The target is the bacterial phosphocarrier protein NPr.

Target sequence: MQSFEYSITDDLGIHARPAGMLVRLAMNYKSEQTIARKDNSAPVSLKRIFTVMGLGVKCGDSVIISAEGEDEEQAINALQDFFRQSL

Starting nanobody, numbered sequentially along its chain: QVQLVESGGGVVQPGRSLRLSCAASGFTHDPYEDGWYRQAPGKQRELVASIAVRSGDTNYADSVKGRFTISRDNSKNTMYLQMNSLKPEDTAVYYCATFILTSTSHAIYWGQGTQVTVSS

Structure prediction before any mutation:
């Protein structure tokens, strides 16, 4: 399992547009990929857009992104690049 | 062009049930995920329930677990929300949503909403 923490800089947080792009990215990998609020211990699948949006992540909030599986390294690297470029 | 039409809202007494329907039309691809949201006056829109279309896996807000059930009829491309043991705090406009995902694109479509009022 690999993971990283990220503090959201997008003024609208994880809103519908980046959430949809994030789910599309996550679908490229077989690993289990999850997001959790740092202040909440209940991770949700990055392949479930409505659950991701339902976390209510706002600008300035921190999240923990995890990937576990045979392609976890590729998944976590792609996710990290996406957050840095888009969130 | 996908359109979503909610139905089944209304005014009911506490403890009663309602079943919401959301019919989708104009689709060119099967949905990846369906969801129900609600928005009470003065509150933010919140996720109530979602269902992953292929697996059938569901997720629920803590406030509705055990009382509400999301489902879908794939042959009719229609999603449902069965709402049992309704409470005054369930009063809101309920919106259905669907997520369409292809290898190159994605979109979320929303219904216009249906009012649910729970009052004695």
């Amino acid at each position: 399992m690999q993971s990283f923490e990220y503090s959201i800089t997008d003024d609208l947080g994880i809103h519908a547009r980046p959430a949809g792009m994030l789910v599309r990215l996550a679908m490229n990998y077989k690993s289990e990929q999850t997001i959790a609020r740092k202040d909440n211990s209940a991770p949700v699948s990055l392949k479930r857009i409505f659950t991701v949006m339902g976390l209510g992540v706002k600008c300035g909030d921190s999240v923990i992104i995890s990937a576990e599986g045979e392609d976890e390294e590729q998944a976590i690297n792609a996710l990290q690049d996406f957050f840095r470029q888009s969130l | 062009q996908v359109q979503l039409v909610e139905s089944g809202g209304g005014v009911v007494q506490p403890g009663r049930s309602l079943r919401l329907s959301c019919a989708a039309s104009g689709f060119t691809h099967d949905p990846y995920e369906d969801g129900w949201y609600r928005q009470a006056p003065g509150k933010q829109r919140e996720l109530v329930a979602s269902i992953a279309v292929r697996s059938g896996d569901t997720n629920y807000a803590d406030s509705v677990k055990g009382r509400f059930t999301i489902s879908r009829d794939n042959s009719k491309n229609t999603m449902y929300l069965q709402m049992n043991s309704l409470k005054p705090e369930d009063t809101a406009v309920y919106y259905c949503a669907t997520f369409i995902l292809t290898s190159t694109s994605h979109a979320i479509y929303w219904g216009q909403g249906t009012q649910v009022t729970v009052s004695s």

All target–binder complexes are computed models, and their binding outcomes are predicted rather than measured.

The first mutant of the nanobody is Glu33Ala+Ile108Thr. Glu33, in CDR1, forms a salt bridge with target Arg48, hydrogen-bonds to the backbone of target Ile49 and rests against target Phe50. Ile108, in CDR3, contacts target Ala16, Ile49, Phe50 and Met53. The pair is predicted to impair binding severely, so the starting design remains the incumbent. No reliable bound arrangement emerges. Loss of the carboxylate is a plausible cause, but the two effects are not separated.

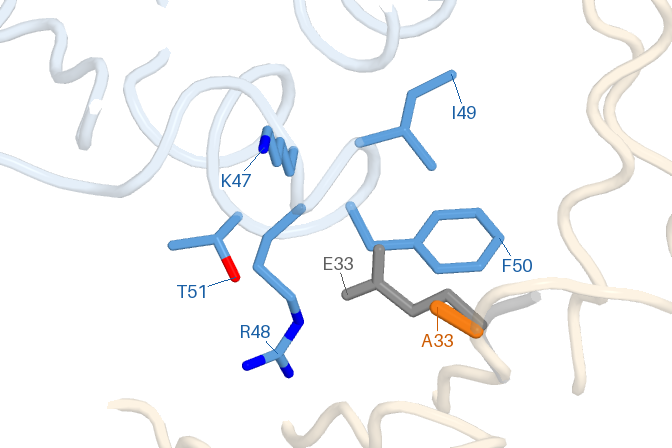
Glu33Ala is superimposed on the earlier design's pose, with the old side chain in gray, the new one in orange and target Lys47 through Thr51 in blue. Each close-up shows one of several predicted models, with close polar atoms joined by dashes; the description keeps to bonds found in a majority of the models.

Ala97Leu+Thr98Arg alters the base of CDR3, where Ala97 contacts target Phe50 and Thr98 only grazes it. This mutant is predicted to improve binding and becomes the incumbent. Leu97 lies against the same ring, while Arg98 stays marginal. Binder Asn59 gains hydrogen bonds to target Arg48 and Thr51, although binder His106 loses its bond to target Arg24. Leucine may enclose the ring more fully, but neither substitution can be credited alone.

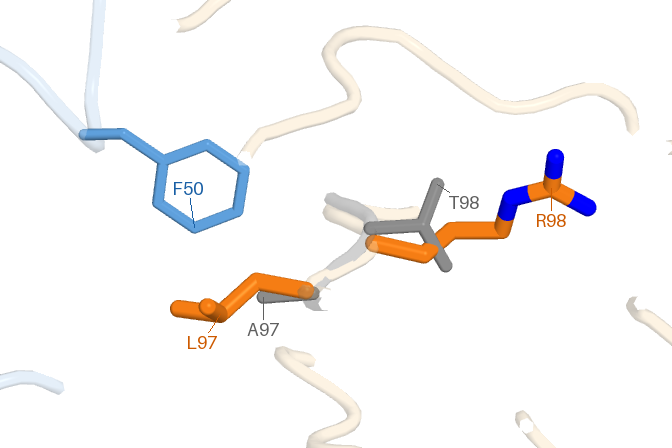
Ala97Leu+Thr98Arg is shown beside target Phe50.

His106Gln replaces a CDR3 residue lying against Gly20, Met21 and Arg24 on a target helix. Binding is predicted to improve, and the substitution is carried forward. Gln106 retains contact with target Gly20 and Met21 and hydrogen-bonds to target Arg24, while binder Glu33 settles against target Ile49. A flexible side chain may fit this helical surface better than a rigid ring.

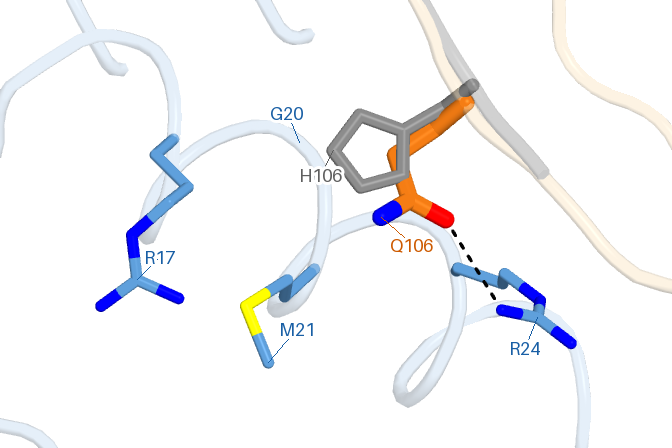
His106Gln is shown with target Arg17, Gly20, Met21 and Arg24.

Thr102Ser removes a methyl group from a CDR3 residue that only brushes target Arg24. Predicted binding is essentially unchanged, and the incumbent stays. Binder Ser102 and Ser105 gain backbone hydrogen bonds to that arginine as binder Ser103 loses its own, suggesting an exchange of roughly equivalent interactions.

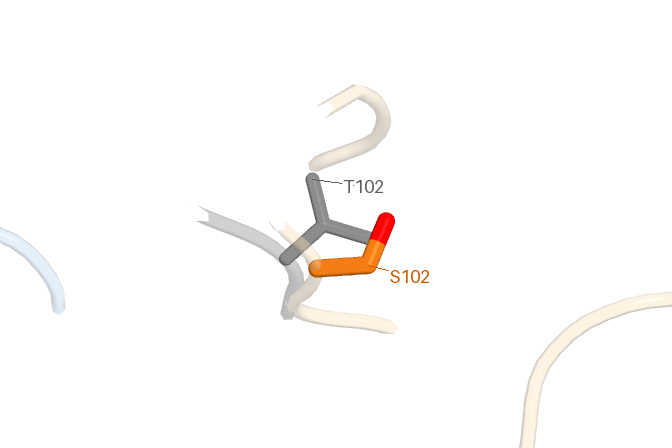
Thr102Ser is shown with no target residue near enough to draw.

In Glu33Tyr+Arg98Lys, the outgoing glutamate pairs with target Arg48 and contacts target Ile49 and Phe50, while the outgoing arginine hardly reaches that phenylalanine. The mutant is predicted to impair binding greatly and is dropped. Modeling yields no dependable complex. As in the first mutant, the charge at binder position 33 is removed, which implicates it without isolating it.

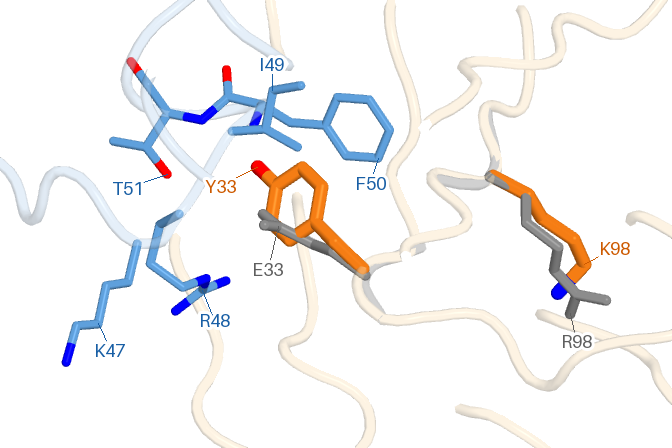
Glu33Tyr+Arg98Lys is overlaid on the earlier design's pose, with target Lys47 through Thr51.

Thr104Tyr places an aromatic ring at a CDR3 position that hydrogen-bonds to target Arg24 through its backbone. The substitution is predicted to be neutral and is not kept. Tyr104 makes the same bond, and the side chain probably matters little because the main chain supplies the contact.

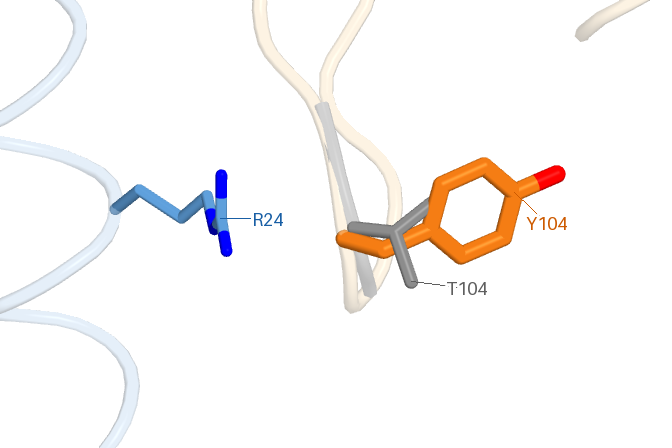
Thr104Tyr is shown beside target Arg24.

Leu101Glu introduces an acid where a CDR3 leucine leans on target Arg24. Little change in binding is predicted, so leucine stays. Glu101 forms a salt bridge with that arginine and touches target Met27, but binder Phe99 loses contact with target Gly20. The cost of stripping water from the charges may cancel the benefit of pairing them.

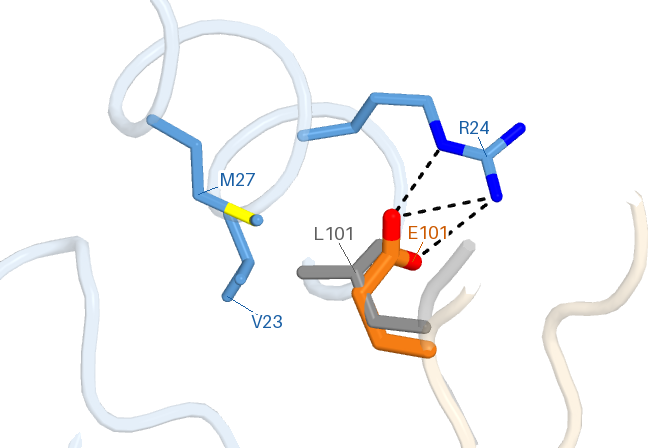
Leu101Glu is shown with target Val23, Arg24 and Met27.

Leu97Ile moves the branch point of a CDR3 side chain that contacts target Phe50. It is predicted to impair binding, and the incumbent stands. Ile97 still meets the ring, but hydrogen bonds disappear between binder Tyr37 and the target Gly54 backbone and between binder Asn59 and target Arg48. Branching nearer the main chain may shift how the target is seated.

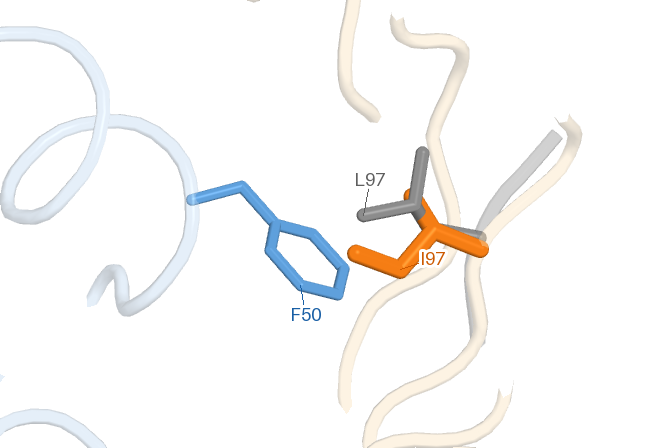
Leu97Ile is shown beside target Phe50.

Gln106Arg puts a positive charge in place of the glutamine that touches target Gly20 and Met21 and hydrogen-bonds to target Arg24. Predicted binding holds level, and glutamine is retained. Arg106 keeps the packing but lacks the hydrogen bond and sits near the like charges of target Arg17 and Arg24. New backbone bonds from binder Thr102 and Ser105 to target Arg24 may compensate.

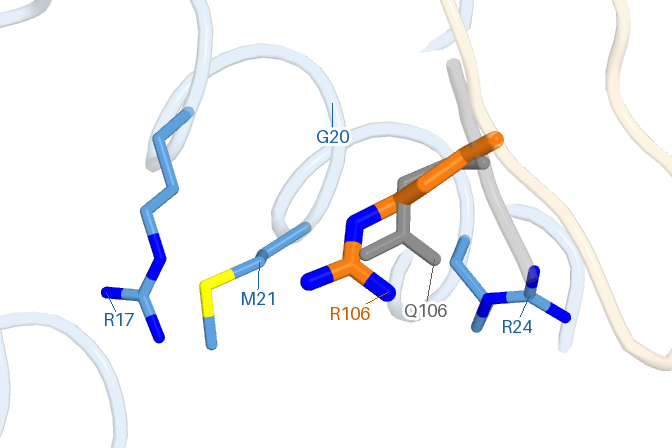
Gln106Arg is shown with target Arg17, Gly20, Met21 and Arg24.

Ser103Asp changes a CDR3 residue whose backbone hydrogen-bonds to target Arg24. With no appreciable effect on binding predicted, the incumbent remains. Asp103 preserves that bond without forming a salt bridge, so its charge apparently goes unused.

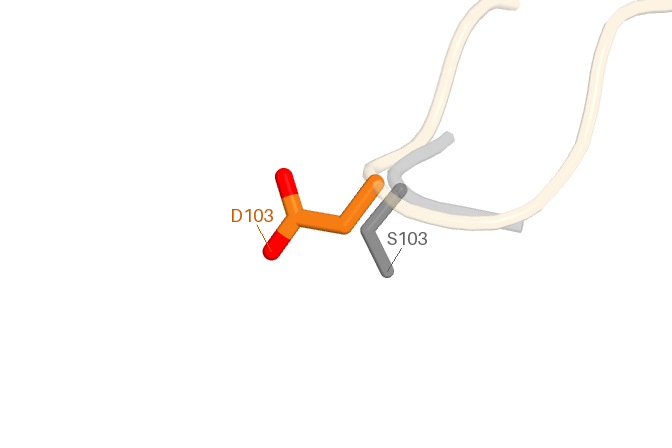
Ser103Asp is shown with no target residue in drawing range.

Tyr32Asp replaces a CDR1 residue that lies against target Met27 and hydrogen-bonds to the target Lys47 backbone. The mutant is predicted to bind about as well as the incumbent and is not adopted. Asp32 has no persistent partner on the target. However, binder Leu101 takes up contact with target Met27, and binder Glu33 and Tyr37 add interactions with target Phe50, which may offset the loss.

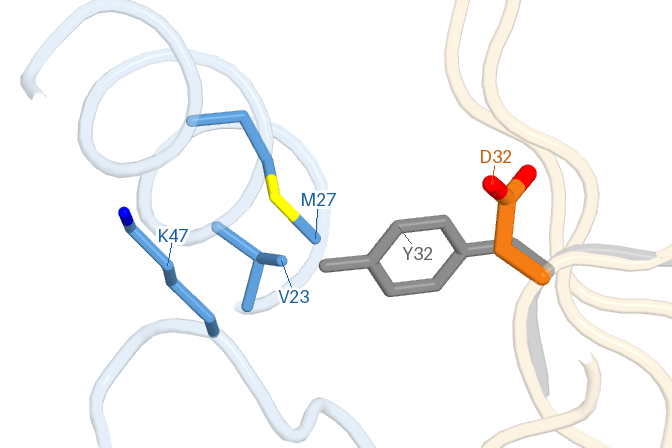
Tyr32Asp is shown with target Val23, Met27 and Lys47.

Asp57Tyr+Gln106Asp changes a CDR2 residue on the fringe of target Arg48 together with the glutamine that engages target Gly20, Met21 and Arg24. The combination is predicted to impair binding and is set aside. Tyr57 remains peripheral, and Asp106 only skims the helix. Aspartate may be too short to pack as glutamine and arginine do, despite its complementary charge, although the tyrosine could also contribute.

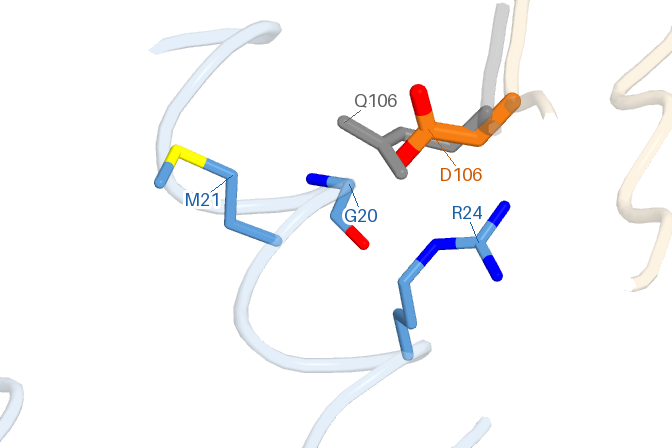
Gln106Asp is shown with target Gly20, Met21 and Arg24.

Asn59Trp enlarges a CDR2 residue that hydrogen-bonds to target Arg48 and touches target Thr51. Impaired binding is predicted, so asparagine stays. Trp59 keeps the threonine contact but not the bond to arginine, and binder Tyr37 loses its hydrogen bonds to the target backbone at Phe50 and Gly54. The bulky indole probably disturbs a polar network that accommodates a small amide.

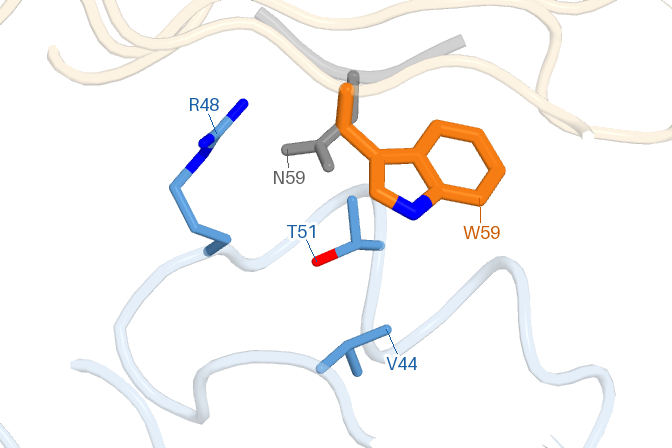
Asn59Trp is shown with target Val44, Arg48 and Thr51.

Ile108Val shortens the CDR3 side chain that contacts target Ala16, Ile49, Phe50 and Met53. The substitution is predicted to improve binding, making this mutant the incumbent. Val108 touches only target Ala16 and Phe50. The contacts do not explain the gain, though relief of crowding is one possibility.

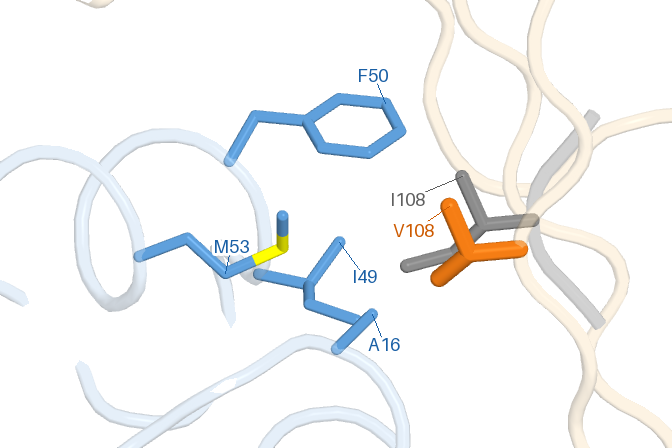
Ile108Val is shown with target Ala16, Ile49, Phe50 and Met53.

Asp34Glu lengthens a CDR1 acid that scarcely meets target Phe50. The prediction is for similar binding, and the substitution is not carried forward. Glu34 is equally marginal, and the small contact shifts around target Phe50 and Thr51 appear to balance out.

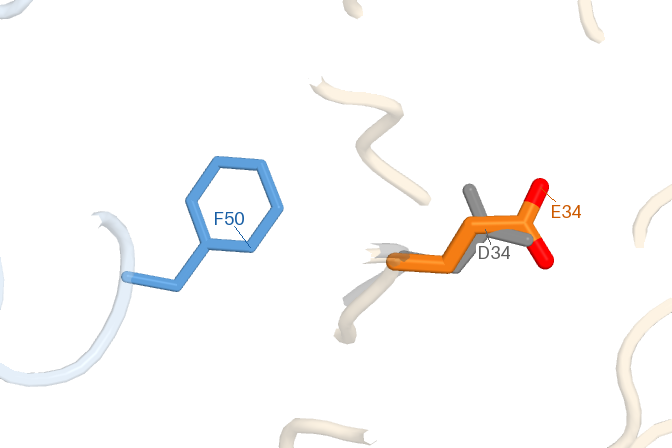
Asp34Glu is shown beside target Phe50.

Gly35Ser+Phe99Tyr alters a CDR1 glycine in glancing contact with target Phe50 and a CDR3 ring nestled among target Gly20, Val23, Ile49 and Phe50. Together the substitutions are predicted to impair binding sharply, and neither is kept. Ser35 now presses on target Phe50, while binder Leu47 and Ser50 lose contact with it, and Tyr99 no longer meets target Gly20. Either new hydroxyl could be costly in these tight, nonpolar surroundings.

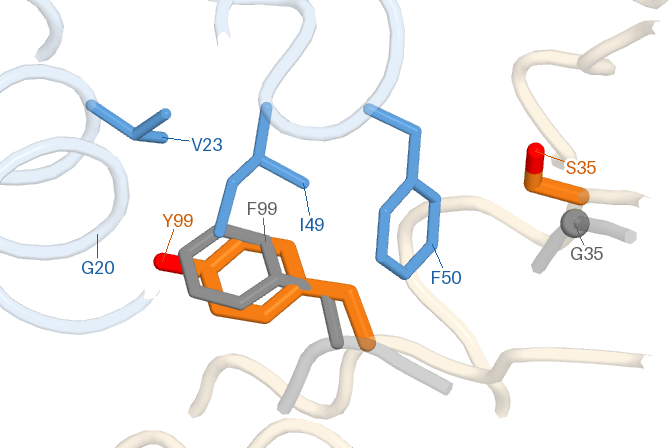
Gly35Ser+Phe99Tyr is shown with target Gly20, Val23, Ile49 and Phe50.

Asp57Glu+Val108Ile extends an aspartate whose backbone hydrogen-bonds to target Arg48 and a valine that contacts target Ala16 and Phe50. This mutant is predicted to impair binding, leaving the incumbent in place. Glu57 forms a salt bridge with target Arg48 and Ile108 regains target Ile49 and Met53, but binder Asn59 loses its hydrogen bond to target Thr51. The earlier comparison at binder position 108 suggests that isoleucine accounts for at least part of the decline.

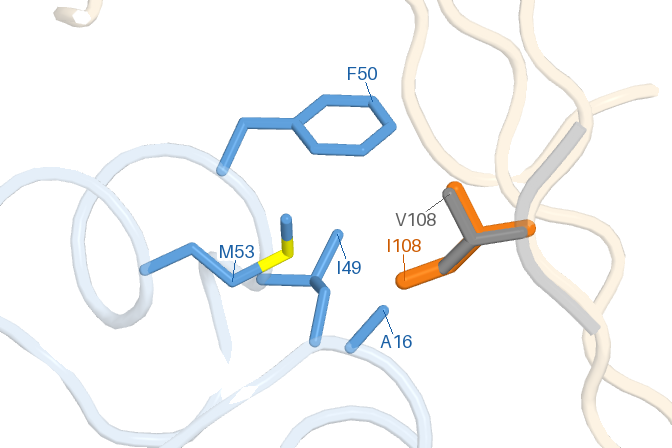
Val108Ile is shown with target Ala16, Ile49, Phe50 and Met53.

Glu33Gln neutralizes, with little change in shape, the side chain that forms a salt bridge with target Arg48 and contacts target Ile49 and Phe50. A large impairment of binding is predicted, and glutamate is retained. Gln33 still hydrogen-bonds to the target backbone, but the salt bridge is gone, and binder Ala52 and Asp57 also lose their hold on target Arg48. Because the substitution is made alone, it points to the charge as the decisive property.

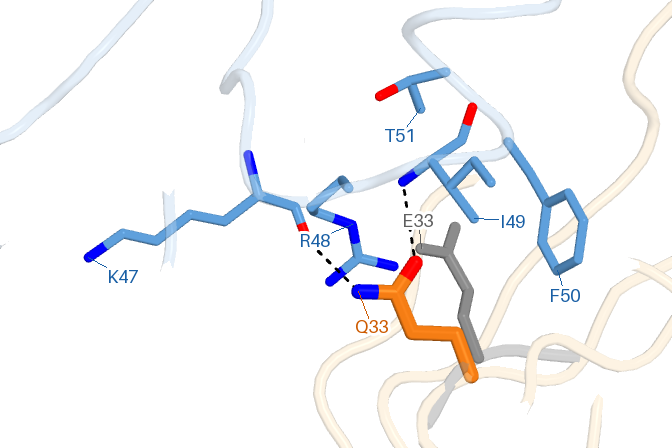
Glu33Gln is shown with target Lys47 through Thr51.

Gly35Trp installs a large aromatic group where the CDR1 glycine lies just within reach of target Phe50. It is predicted to impair binding drastically and is discarded. No convincing placement on the target is found, probably because the indole fills space that the target ring needs.

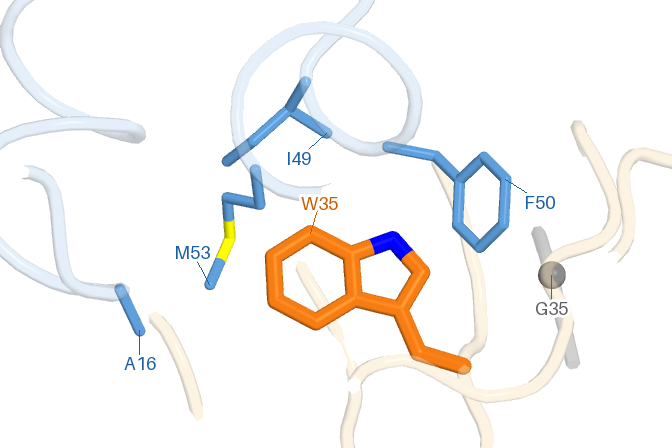
Gly35Trp is overlaid on the earlier design's pose, with target Ala16, Ile49, Phe50 and Met53.

The best design overall carries Ala97Leu+Thr98Arg+His106Gln+Ile108Val. It is predicted to bind far better than the starting nanobody, and its interface is modeled with confidence.

Final sequence: QVQLVESGGGVVQPGRSLRLSCAASGFTHDPYEDGWYRQAPGKQRELVASIAVRSGDTNYADSVKGRFTISRDNSKNTMYLQMNSLKPEDTAVYYCLRFILTSTSQAVYWGQGTQVTVSS

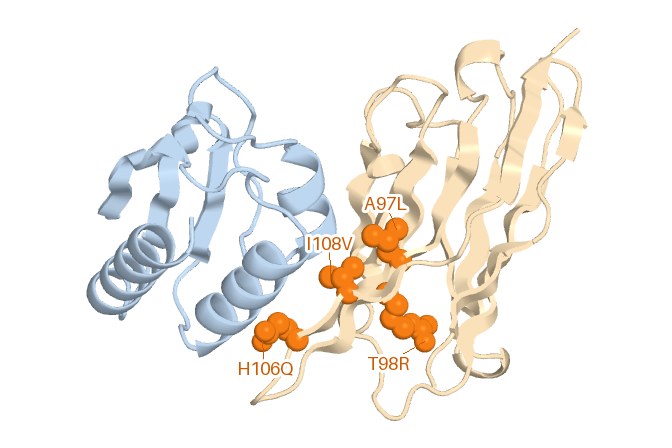
The whole final complex shows the target in pale blue and the binder in pale orange, with side chains that differ from the start as orange spheres.

The predictions favor a binder that surrounds target Phe50 with a closely fitted, largely nonpolar pocket. Binder Leu97, Phe99 and Val108 line it, along with the untested framework residues Tyr37 and Leu47. Shape appears to matter more than added contact, since leucine is preferred to isoleucine at position 97 and valine to isoleucine at 108. Keeping binder Gly35 and Phe99 is favored over adding a large side chain at 35 or hydroxyls at both sites.

Beside this pocket, the models favor a negative charge at binder position 33 to pair with target Arg48, as every mutant lacking Glu33 fares far worse. A compact hydrogen-bonding residue such as asparagine suits binder position 59. At binder position 106, a flexible polar side chain long enough to reach target Gly20 and Met21 is preferred, with glutamine and arginine performing similarly. Binder positions 32, 34 and 101 through 104 tolerate the substitutions tried but gain nothing from them. The predictions argue against neutralizing Glu33, crowding the pocket, placing a bulky ring at position 59, or relying on extra salt bridges at the edge of the interface.